Designing a helical minibinder against an alphaproteobacterial MPN domain protein

The site on this MPN domain-containing protein from Alphaproteobacteria posed a problem of mixed chemistry. Leucine, proline, alanine and methionine side chains lay among acidic and basic ones, across both helices and loops. Covering nonpolar surface is generally favorable, but covering a charge without giving it a partner costs energy, and a binder here had to deal with both.

Target sequence: MSLVISTALLESIRTHARTAGSEECCGLLLGARESGHVAAVLPAANVAAEPRHFFEIDPAVLLRAHREARTGGPAILGHYHSHPEGNPTPSPVDAAMAQGDGEIWLLVGSNGAAQAWRAVPSGRLHGRFEPIALVEADAPPAAG

Starting binder, 63 residues: DEDAEFLLRLARRRIRFIRAHGHSREAAAAFLSRLYSVFSEENEDSDDKEEVLRLFRRLIRRR

Predicted complex (target, then binder):
Amino acid sequence: MSLVISTALLESIRTHARTAGSEECCGLLLGARESGHVAAVLPAANVAAEPRHFFEIDPAVLLRAHREARTGGPAILGHYHSHPEGNPTPSPVDAAMAQGDGEIWLLVGSNGAAQAWRAVPSGRLHGRFEPIALVEADAPPAAG
Amino acid sequence: DEDAEFLLRLARRRIRFIRAHGHSREAAAAFLSRLYSVFSEENEDSDDKEEVLRLFRRLIRRR
């Protein structure tokens, strides 16, 4: 499986990370599960108590996305977050938070480098994550 | 109610994580307060509010 995302959407994620400065940013990836195509990015407030070191997606954003997915809108593919001072590689804390449910984790590091991962029950990185291809496209998928 | 079930599942996930990794009670309380606020806006008279309160109490009961 690959994660396919337009240059425009990936740059919007990088801009979110830059605006957050030394704090982790986060948001949701919405699109088509079968193809792995990101149709939309939904930025969220990081509501963690220590946002320089942790992220917590605002549950209001999660609820909105969940509602839209169950009423015919795009599926929730997973989320993104940033490591303002580090690599786009999941940490042991990320592994402890992950559910091993096949969710996509898109990480952006300090220099804007992006890597995609899938949370699985027995992944090679920290027992949780497997790398997946991140494919940058020129335009988002057409309607749908 | 599907919204309430989703929010309760999210709350249970976070409580399990906090218990397993000994994270700050303050961080847990902040997240659960935000979650409860979202829950209250969407489910004013739901029985699911009592389930959320039970999860809060279990987190605090560590004492």

All structures and binding outcomes described here were computed, and none was measured.

The binder began with its first two helices against the target. Along helix 1, Glu2 and Asp3 faced the target's Arg67 and Arg70, Phe6 lay on its Leu62, Leu63 and His66, Arg14 paired with its Glu56, and Phe17 reached its Ala96 and Met97. Helix 2 crossed the target's Pro59 and Ala60. A script chose substitutions in the binder, and each mutant was built from and compared with the best design so far, called the working design.

1. The substitutions D1N/A27V increased predicted affinity. Binder residue 1 had no steady target contact in either form, and Val27 lacked even the faint contact that Ala27 had made with the target's Ala49. Elsewhere, binder Phe17 gained the target's Val93, Val38 gained its Leu63, and Glu42 formed a backbone hydrogen bond with its Arg67. Meanwhile, binder Phe31 left the target's Pro59 and Arg34 lost a salt bridge to its Asp58. Any benefit appeared indirect, and both substitutions were carried forward.

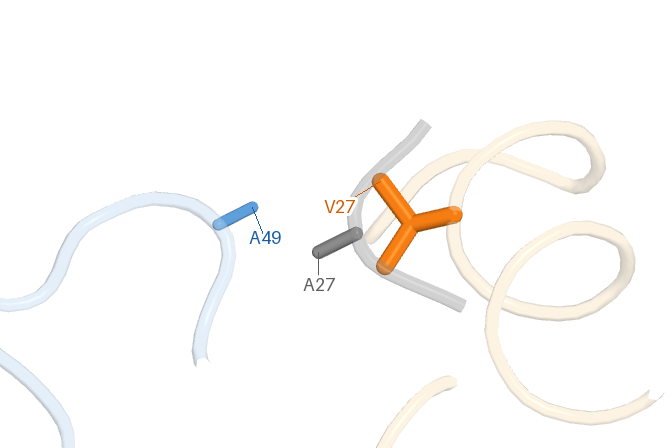
A27V near the target's Ala49, with the old side chain in gray, the new one in orange and the target in blue. In every panel, a dashed line is a polar contact in that particular model; the description keeps to bonds found in a majority of the models.

2. With D3N/S33R, predicted affinity decreased sharply, and the mutant could not be placed reliably on the target. Binder Asp3 had rested against the target's Leu63 and formed salt bridges with its Arg67 and Arg70. Asparagine is similar in size but uncharged, so losing that attraction was a plausible cause. Binder Ser33 had made no steady contact, although an effect of arginine there could not be excluded.

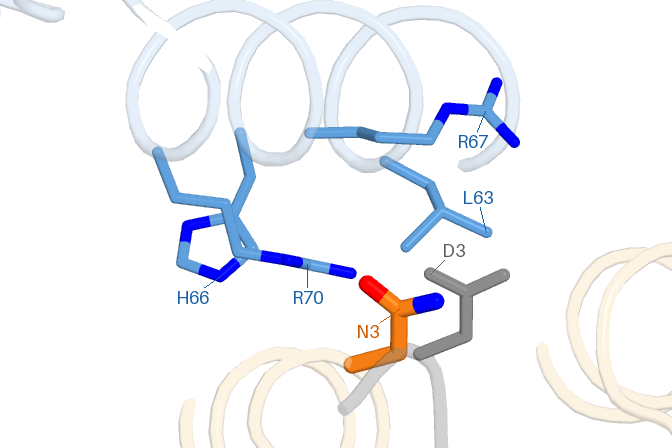
D3N beside the target's Leu63, His66, Arg67 and Arg70.

3. A30R/V38A/E42Y brought an increase in predicted affinity. Binder Glu42 had been salt-bridged and hydrogen-bonded to the target's Arg67. Tyr42 gave up those bonds but lay against the target's Leu63, Arg64 and Arg67, which made chemical sense because an aromatic ring can cover both leucine and the long side chain of arginine. The smaller Ala38 let go of the target's Leu63 while staying on Pro59 and Ala60, and the new Arg30 only grazed its Ala49. No single substitution could be credited, and all three entered the working design.

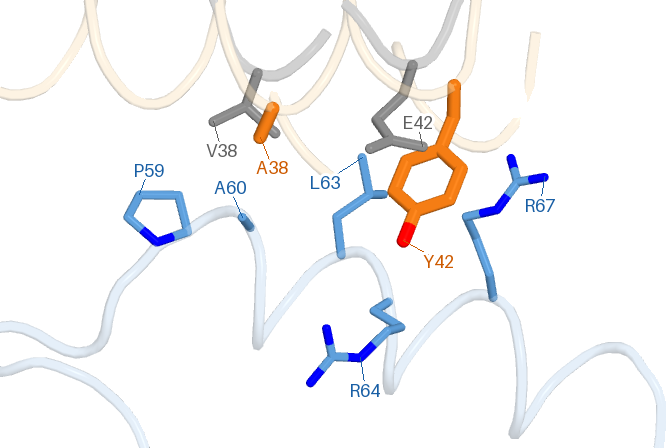
E42Y and V38A against the target's Pro59, Ala60, Leu63, Arg64 and Arg67.

4. E41I left predicted affinity essentially unchanged. Glutamate and isoleucine at binder position 41 both just brushed the target's Ala60, suggesting that the position was too peripheral for a nonpolar side chain to bury much surface. The substitution was not kept.

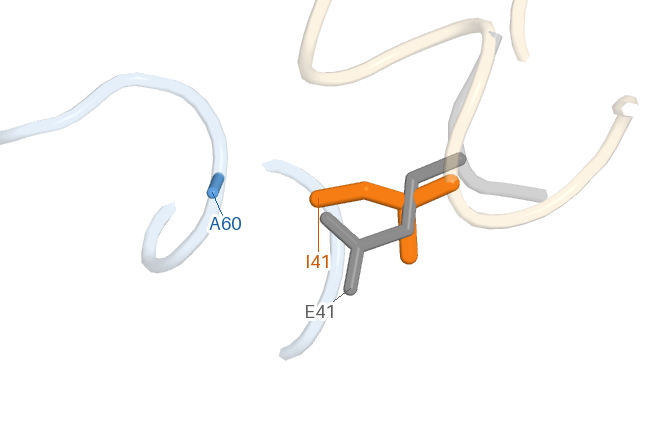
E41I near the target's Ala60.

5. Predicted affinity decreased greatly with E2G/E41R. Binder Glu2 had lain against the target's Arg70 in a salt bridge, whereas Gly2 made only glancing contact with Arg70 and His66. Glycine also tends to loosen helices. Binder Arg41 remained as marginal to the target's Ala60 as glutamate had been, but together the substitutions made the binder more positive near an arginine-rich target helix. Either the missing salt bridge or this shift in charge could have contributed.

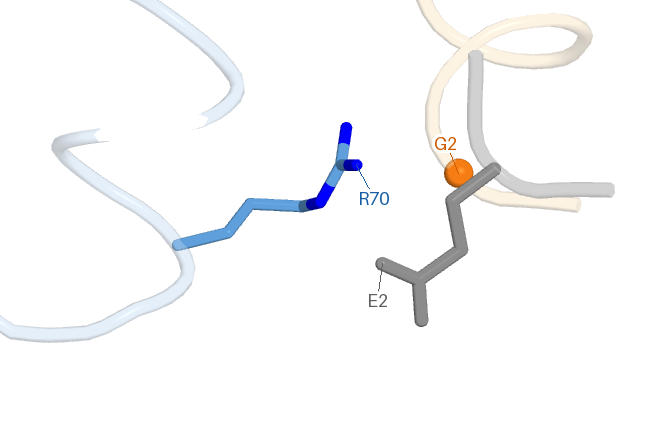
E2G next to the target's Arg70.

6. For D3L/R13T/Y42W, the decrease in predicted affinity was large, and no dependable binding arrangement emerged. Binder Asp3 had paired with the target's Arg67 and Arg70, which leucine could not do. Binder Arg13 had hydrogen-bonded to the target's Gln99, probably beyond the reach of threonine. Tryptophan also put a larger ring where binder Tyr42 had met the target's Leu63, Arg64 and Arg67. With all three sites disturbed, the cause remained unresolved.

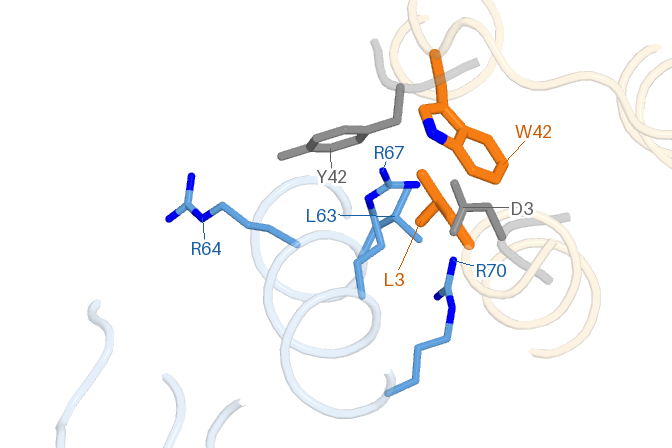
D3L and Y42W laid onto the working design's pose, with the target's Leu63, Arg64, Arg67 and Arg70.

7. On its own, L35V increased predicted affinity. Both side chains sat on the target's Pro59, but with valine present, binder Phe31 returned to that proline and binder Leu10 made contact with the target's Leu62. The shorter side chain may have let its neighbors settle closer while keeping the contact nonpolar. Val35 was retained.

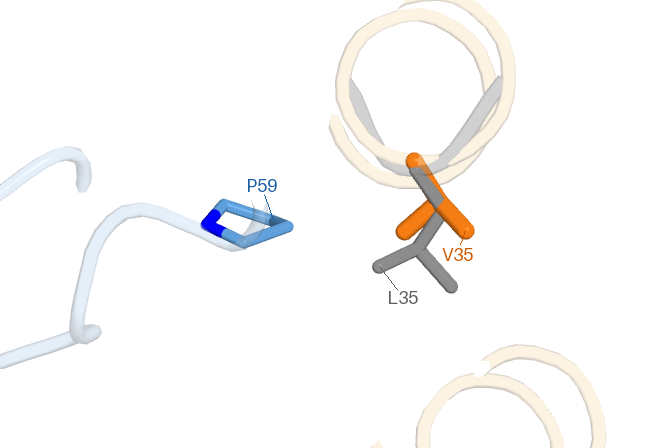
L35V against the target's Pro59.

8. F6K/R13K/R34Q decreased predicted affinity steeply and left the binder's placement uncertain. Binder Phe6 had covered the target's Leu62, Leu63 and His66, a largely nonpolar patch likely to suit a charged lysine poorly. Binder Arg13 had hydrogen-bonded to the target's Gln99 and the backbone of Met97, an arrangement that lysine might not reproduce without the branched guanidinium group. Binder Arg34 had lain on the target's Val47 and Pro59. Losing the ring was an attractive explanation, but was not tested alone.

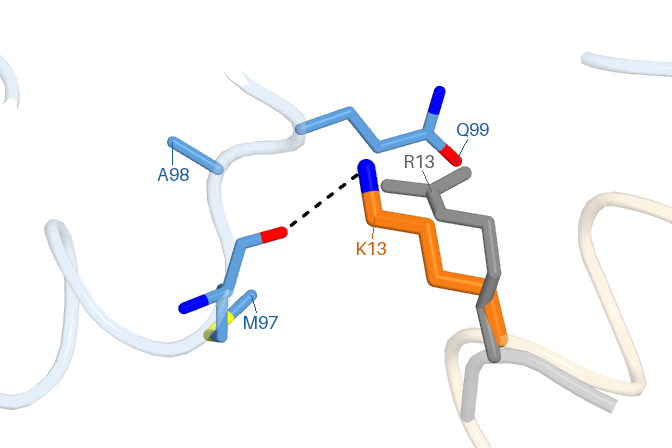
R13K beside the target's Met97, Ala98 and Gln99.

9. An increase in predicted affinity followed A28V/F56L. Neither binder position, 28 in helix 2 or 56 in helix 3, touched the target steadily before or after. Elsewhere, binder Arg14 gained the target's Met97, Tyr42 regained its Arg64, and His23 moved from its Phe54 to Glu50, while Phe17 lost its Val93. Altered packing within the binder may have adjusted the binding face, though the contacts did not establish this. Both substitutions were kept.

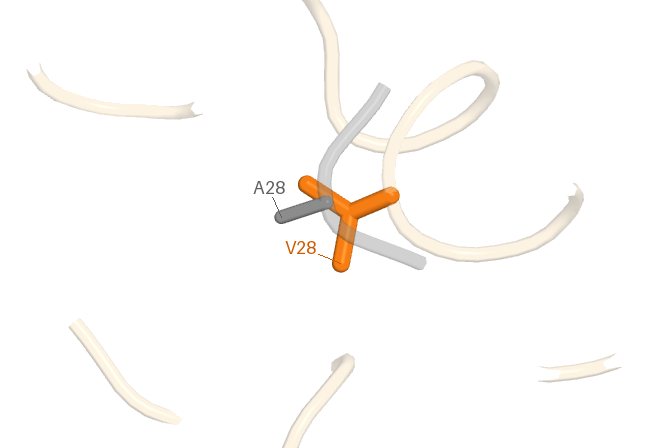
A28V, with no target residue close enough to be drawn.

10. When R14A/F17W/H21I was introduced, predicted affinity decreased. Binder Arg14 had lain on the target's Glu56 and Met97, forming a salt bridge with the glutamate, which Ala14 scarcely reached. Trp17 kept the target's Ala96 and Met97 and exchanged its Phe54 for Val93, while Ile21 stayed on Phe54 as histidine had. Binder His23 gained a hydrogen bond to the target's Glu50 and Phe31 reached its Val47, but these evidently did not compensate. The lost salt bridge was the leading suspect.

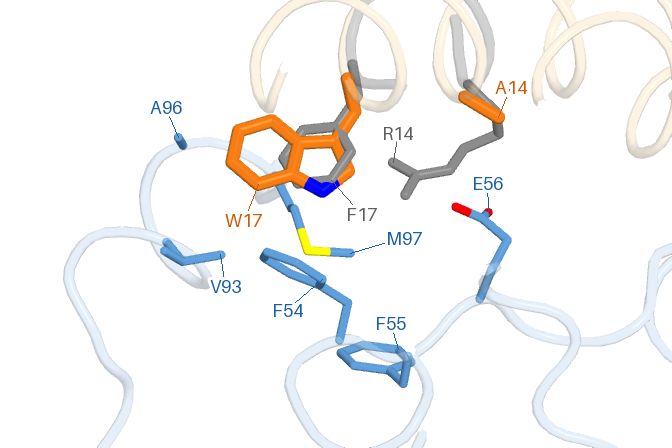
F17W and R14A with the target's Phe54, Phe55, Glu56, Val93, Ala96 and Met97.

11. The pair F6N/R34N produced a large decrease in predicted affinity, with no convincing model of the complex. Short, polar asparagine was probably a poor replacement both for binder Phe6 on the target's Leu62, Leu63 and His66 and for the long side chain of Arg34 on its Val47 and Pro59. As in mutant 8, the two positions changed together and their effects could not be separated.

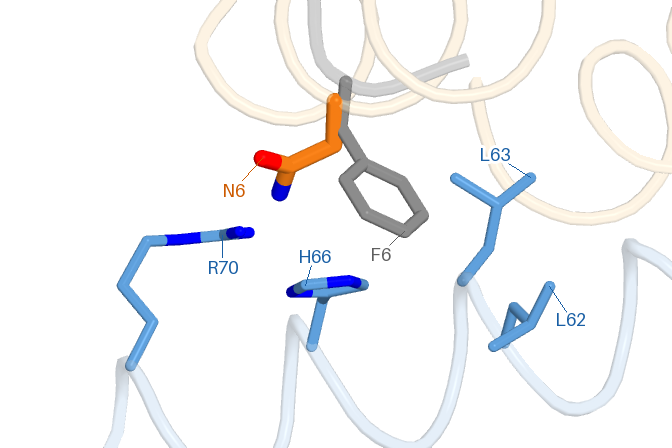
F6N facing the target's Leu62, Leu63, His66 and Arg70.

12. L7I/A38F decreased predicted affinity severely, again without a reliable placement. Binder Ala38 had fitted against the target's Pro59 and Ala60, where valine had also been accommodated but a phenyl ring may have been too bulky. Binder Leu7 had touched the target's Leu63, and isoleucine, which branches nearer the backbone, could have disturbed that fit as well.

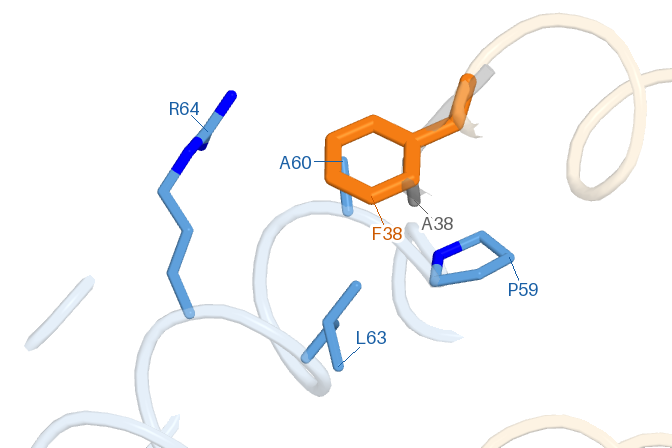
A38F with the target's Pro59, Ala60, Leu63 and Arg64.

13. Predicted affinity decreased markedly with R14F alone. Binder Phe14 still lay against the target's Glu56 but could not form a salt bridge, and the contact with its Met97 disappeared. Binder His23 also lost the target's Glu50, and Tyr42 its Arg64. This mutant isolated position 14 and agreed with mutant 10: neither a small nor a large nonpolar side chain seemed able to replace the charged partner of the target's glutamate.

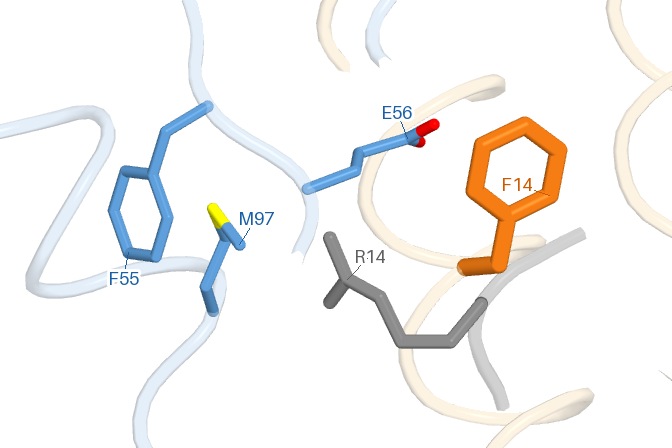
R14F beside the target's Phe55, Glu56 and Met97.

14. With H21V/E41L, predicted affinity increased. Binder Val21 took over the contact of histidine with the target's Phe54, and nearby Phe17 regained the target's Val93. Leu41 had no steady contact, where glutamate had skimmed the target's Ala60. A compact nonpolar residue beside the target's aromatic ring may have helped, as might leucine's preference for helices, but neither was isolated. Both joined the working design.

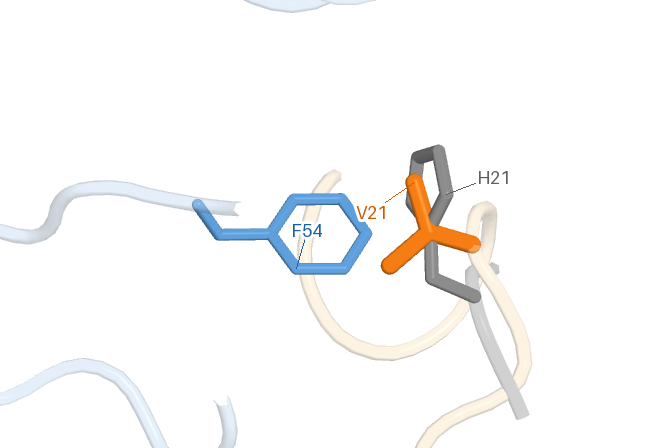
H21V against the target's Phe54.

15. A large decrease in predicted affinity came with D3W/F6I, and the binder's position could not be modelled with confidence. Tryptophan removed the charge through which binder Asp3 had engaged the target's Arg67 and Arg70. Isoleucine kept position 6 nonpolar but lacked the broad ring that had spanned the target's Leu62, Leu63 and His66. Because the two came together, the result did not show whether a nonaromatic residue could serve at position 6.

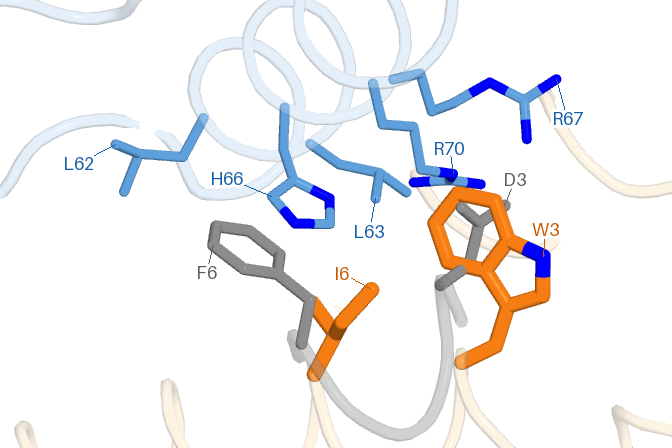
D3W and F6I laid onto the working design's pose, with the target's Leu62, Leu63, His66, Arg67 and Arg70.

16. F31Y/R34H made no appreciable difference to predicted affinity. Binder Tyr31 kept the contacts of phenylalanine with the target's Glu56 and Pro59 and added Val47, while His34 lay on Val47 and Pro59 as arginine had. Binder Arg14 lost some packing against the target's Glu56. The result suggested that position 34 did not strictly require arginine, at least alongside Tyr31. The working design stayed as it was.

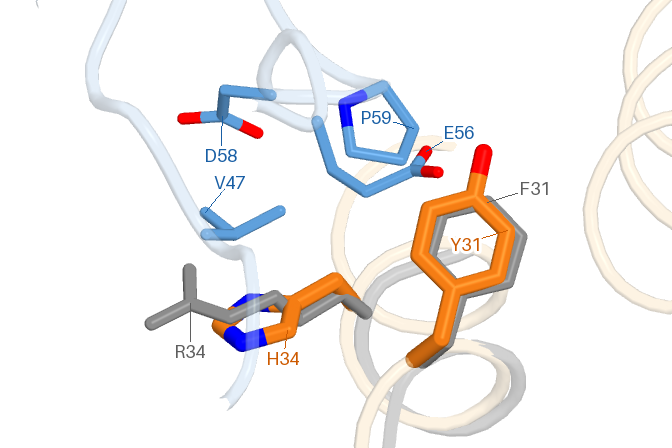
F31Y and R34H with the target's Val47, Glu56, Asp58 and Pro59.

The best design overall was mutant 14, which carried D1N/H21V/A27V/A28V/A30R/L35V/V38A/E41L/E42Y/F56L. Its predicted affinity was far higher than that of the starting binder, and its interface was modelled with confidence.

Final binder: NEDAEFLLRLARRRIRFIRAVGHSREVVARFLSRVYSAFSLYNEDSDDKEEVLRLLRRLIRRR

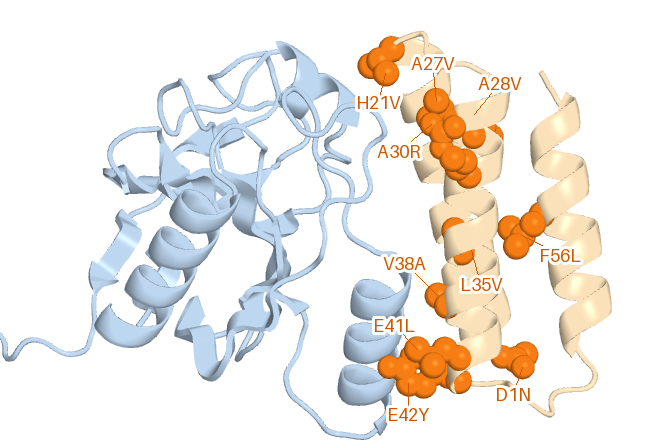
The final complex, with the target in pale blue, the binder in pale orange and side chains that differ from the start as orange spheres.

The predictions favored a binder that met this target's charges with opposite charges and covered the nonpolar surface between them. On helix 1, that meant acidic residues at positions 2 and 3 for the target's Arg67 and Arg70, phenylalanine at 6 with leucines at 7 and 10 over its Leu62 and Leu63, and arginine at 14 for its Glu56. Binder Arg13 met the target's Gln99, while Phe17 and Val21 covered the patch formed by its Phe54, Val93, Ala96 and Met97. Helix 2 did best with an aromatic residue at 31 and small nonpolar residues at 35 and 38 around the target's Pro59, plus tyrosine at 42 against its Leu63, Arg64 and Arg67. Binder positions 34 and 41 allowed some variation.

Single substitutions directly supported only Arg14 and Val35 among these preferences, and the rest were inferred from combinations and contacts. Within that limit, the predictions argued against removing the charges at binder positions 2, 3 and 14, replacing Phe6 or Arg13, or putting a bulky ring at position 38.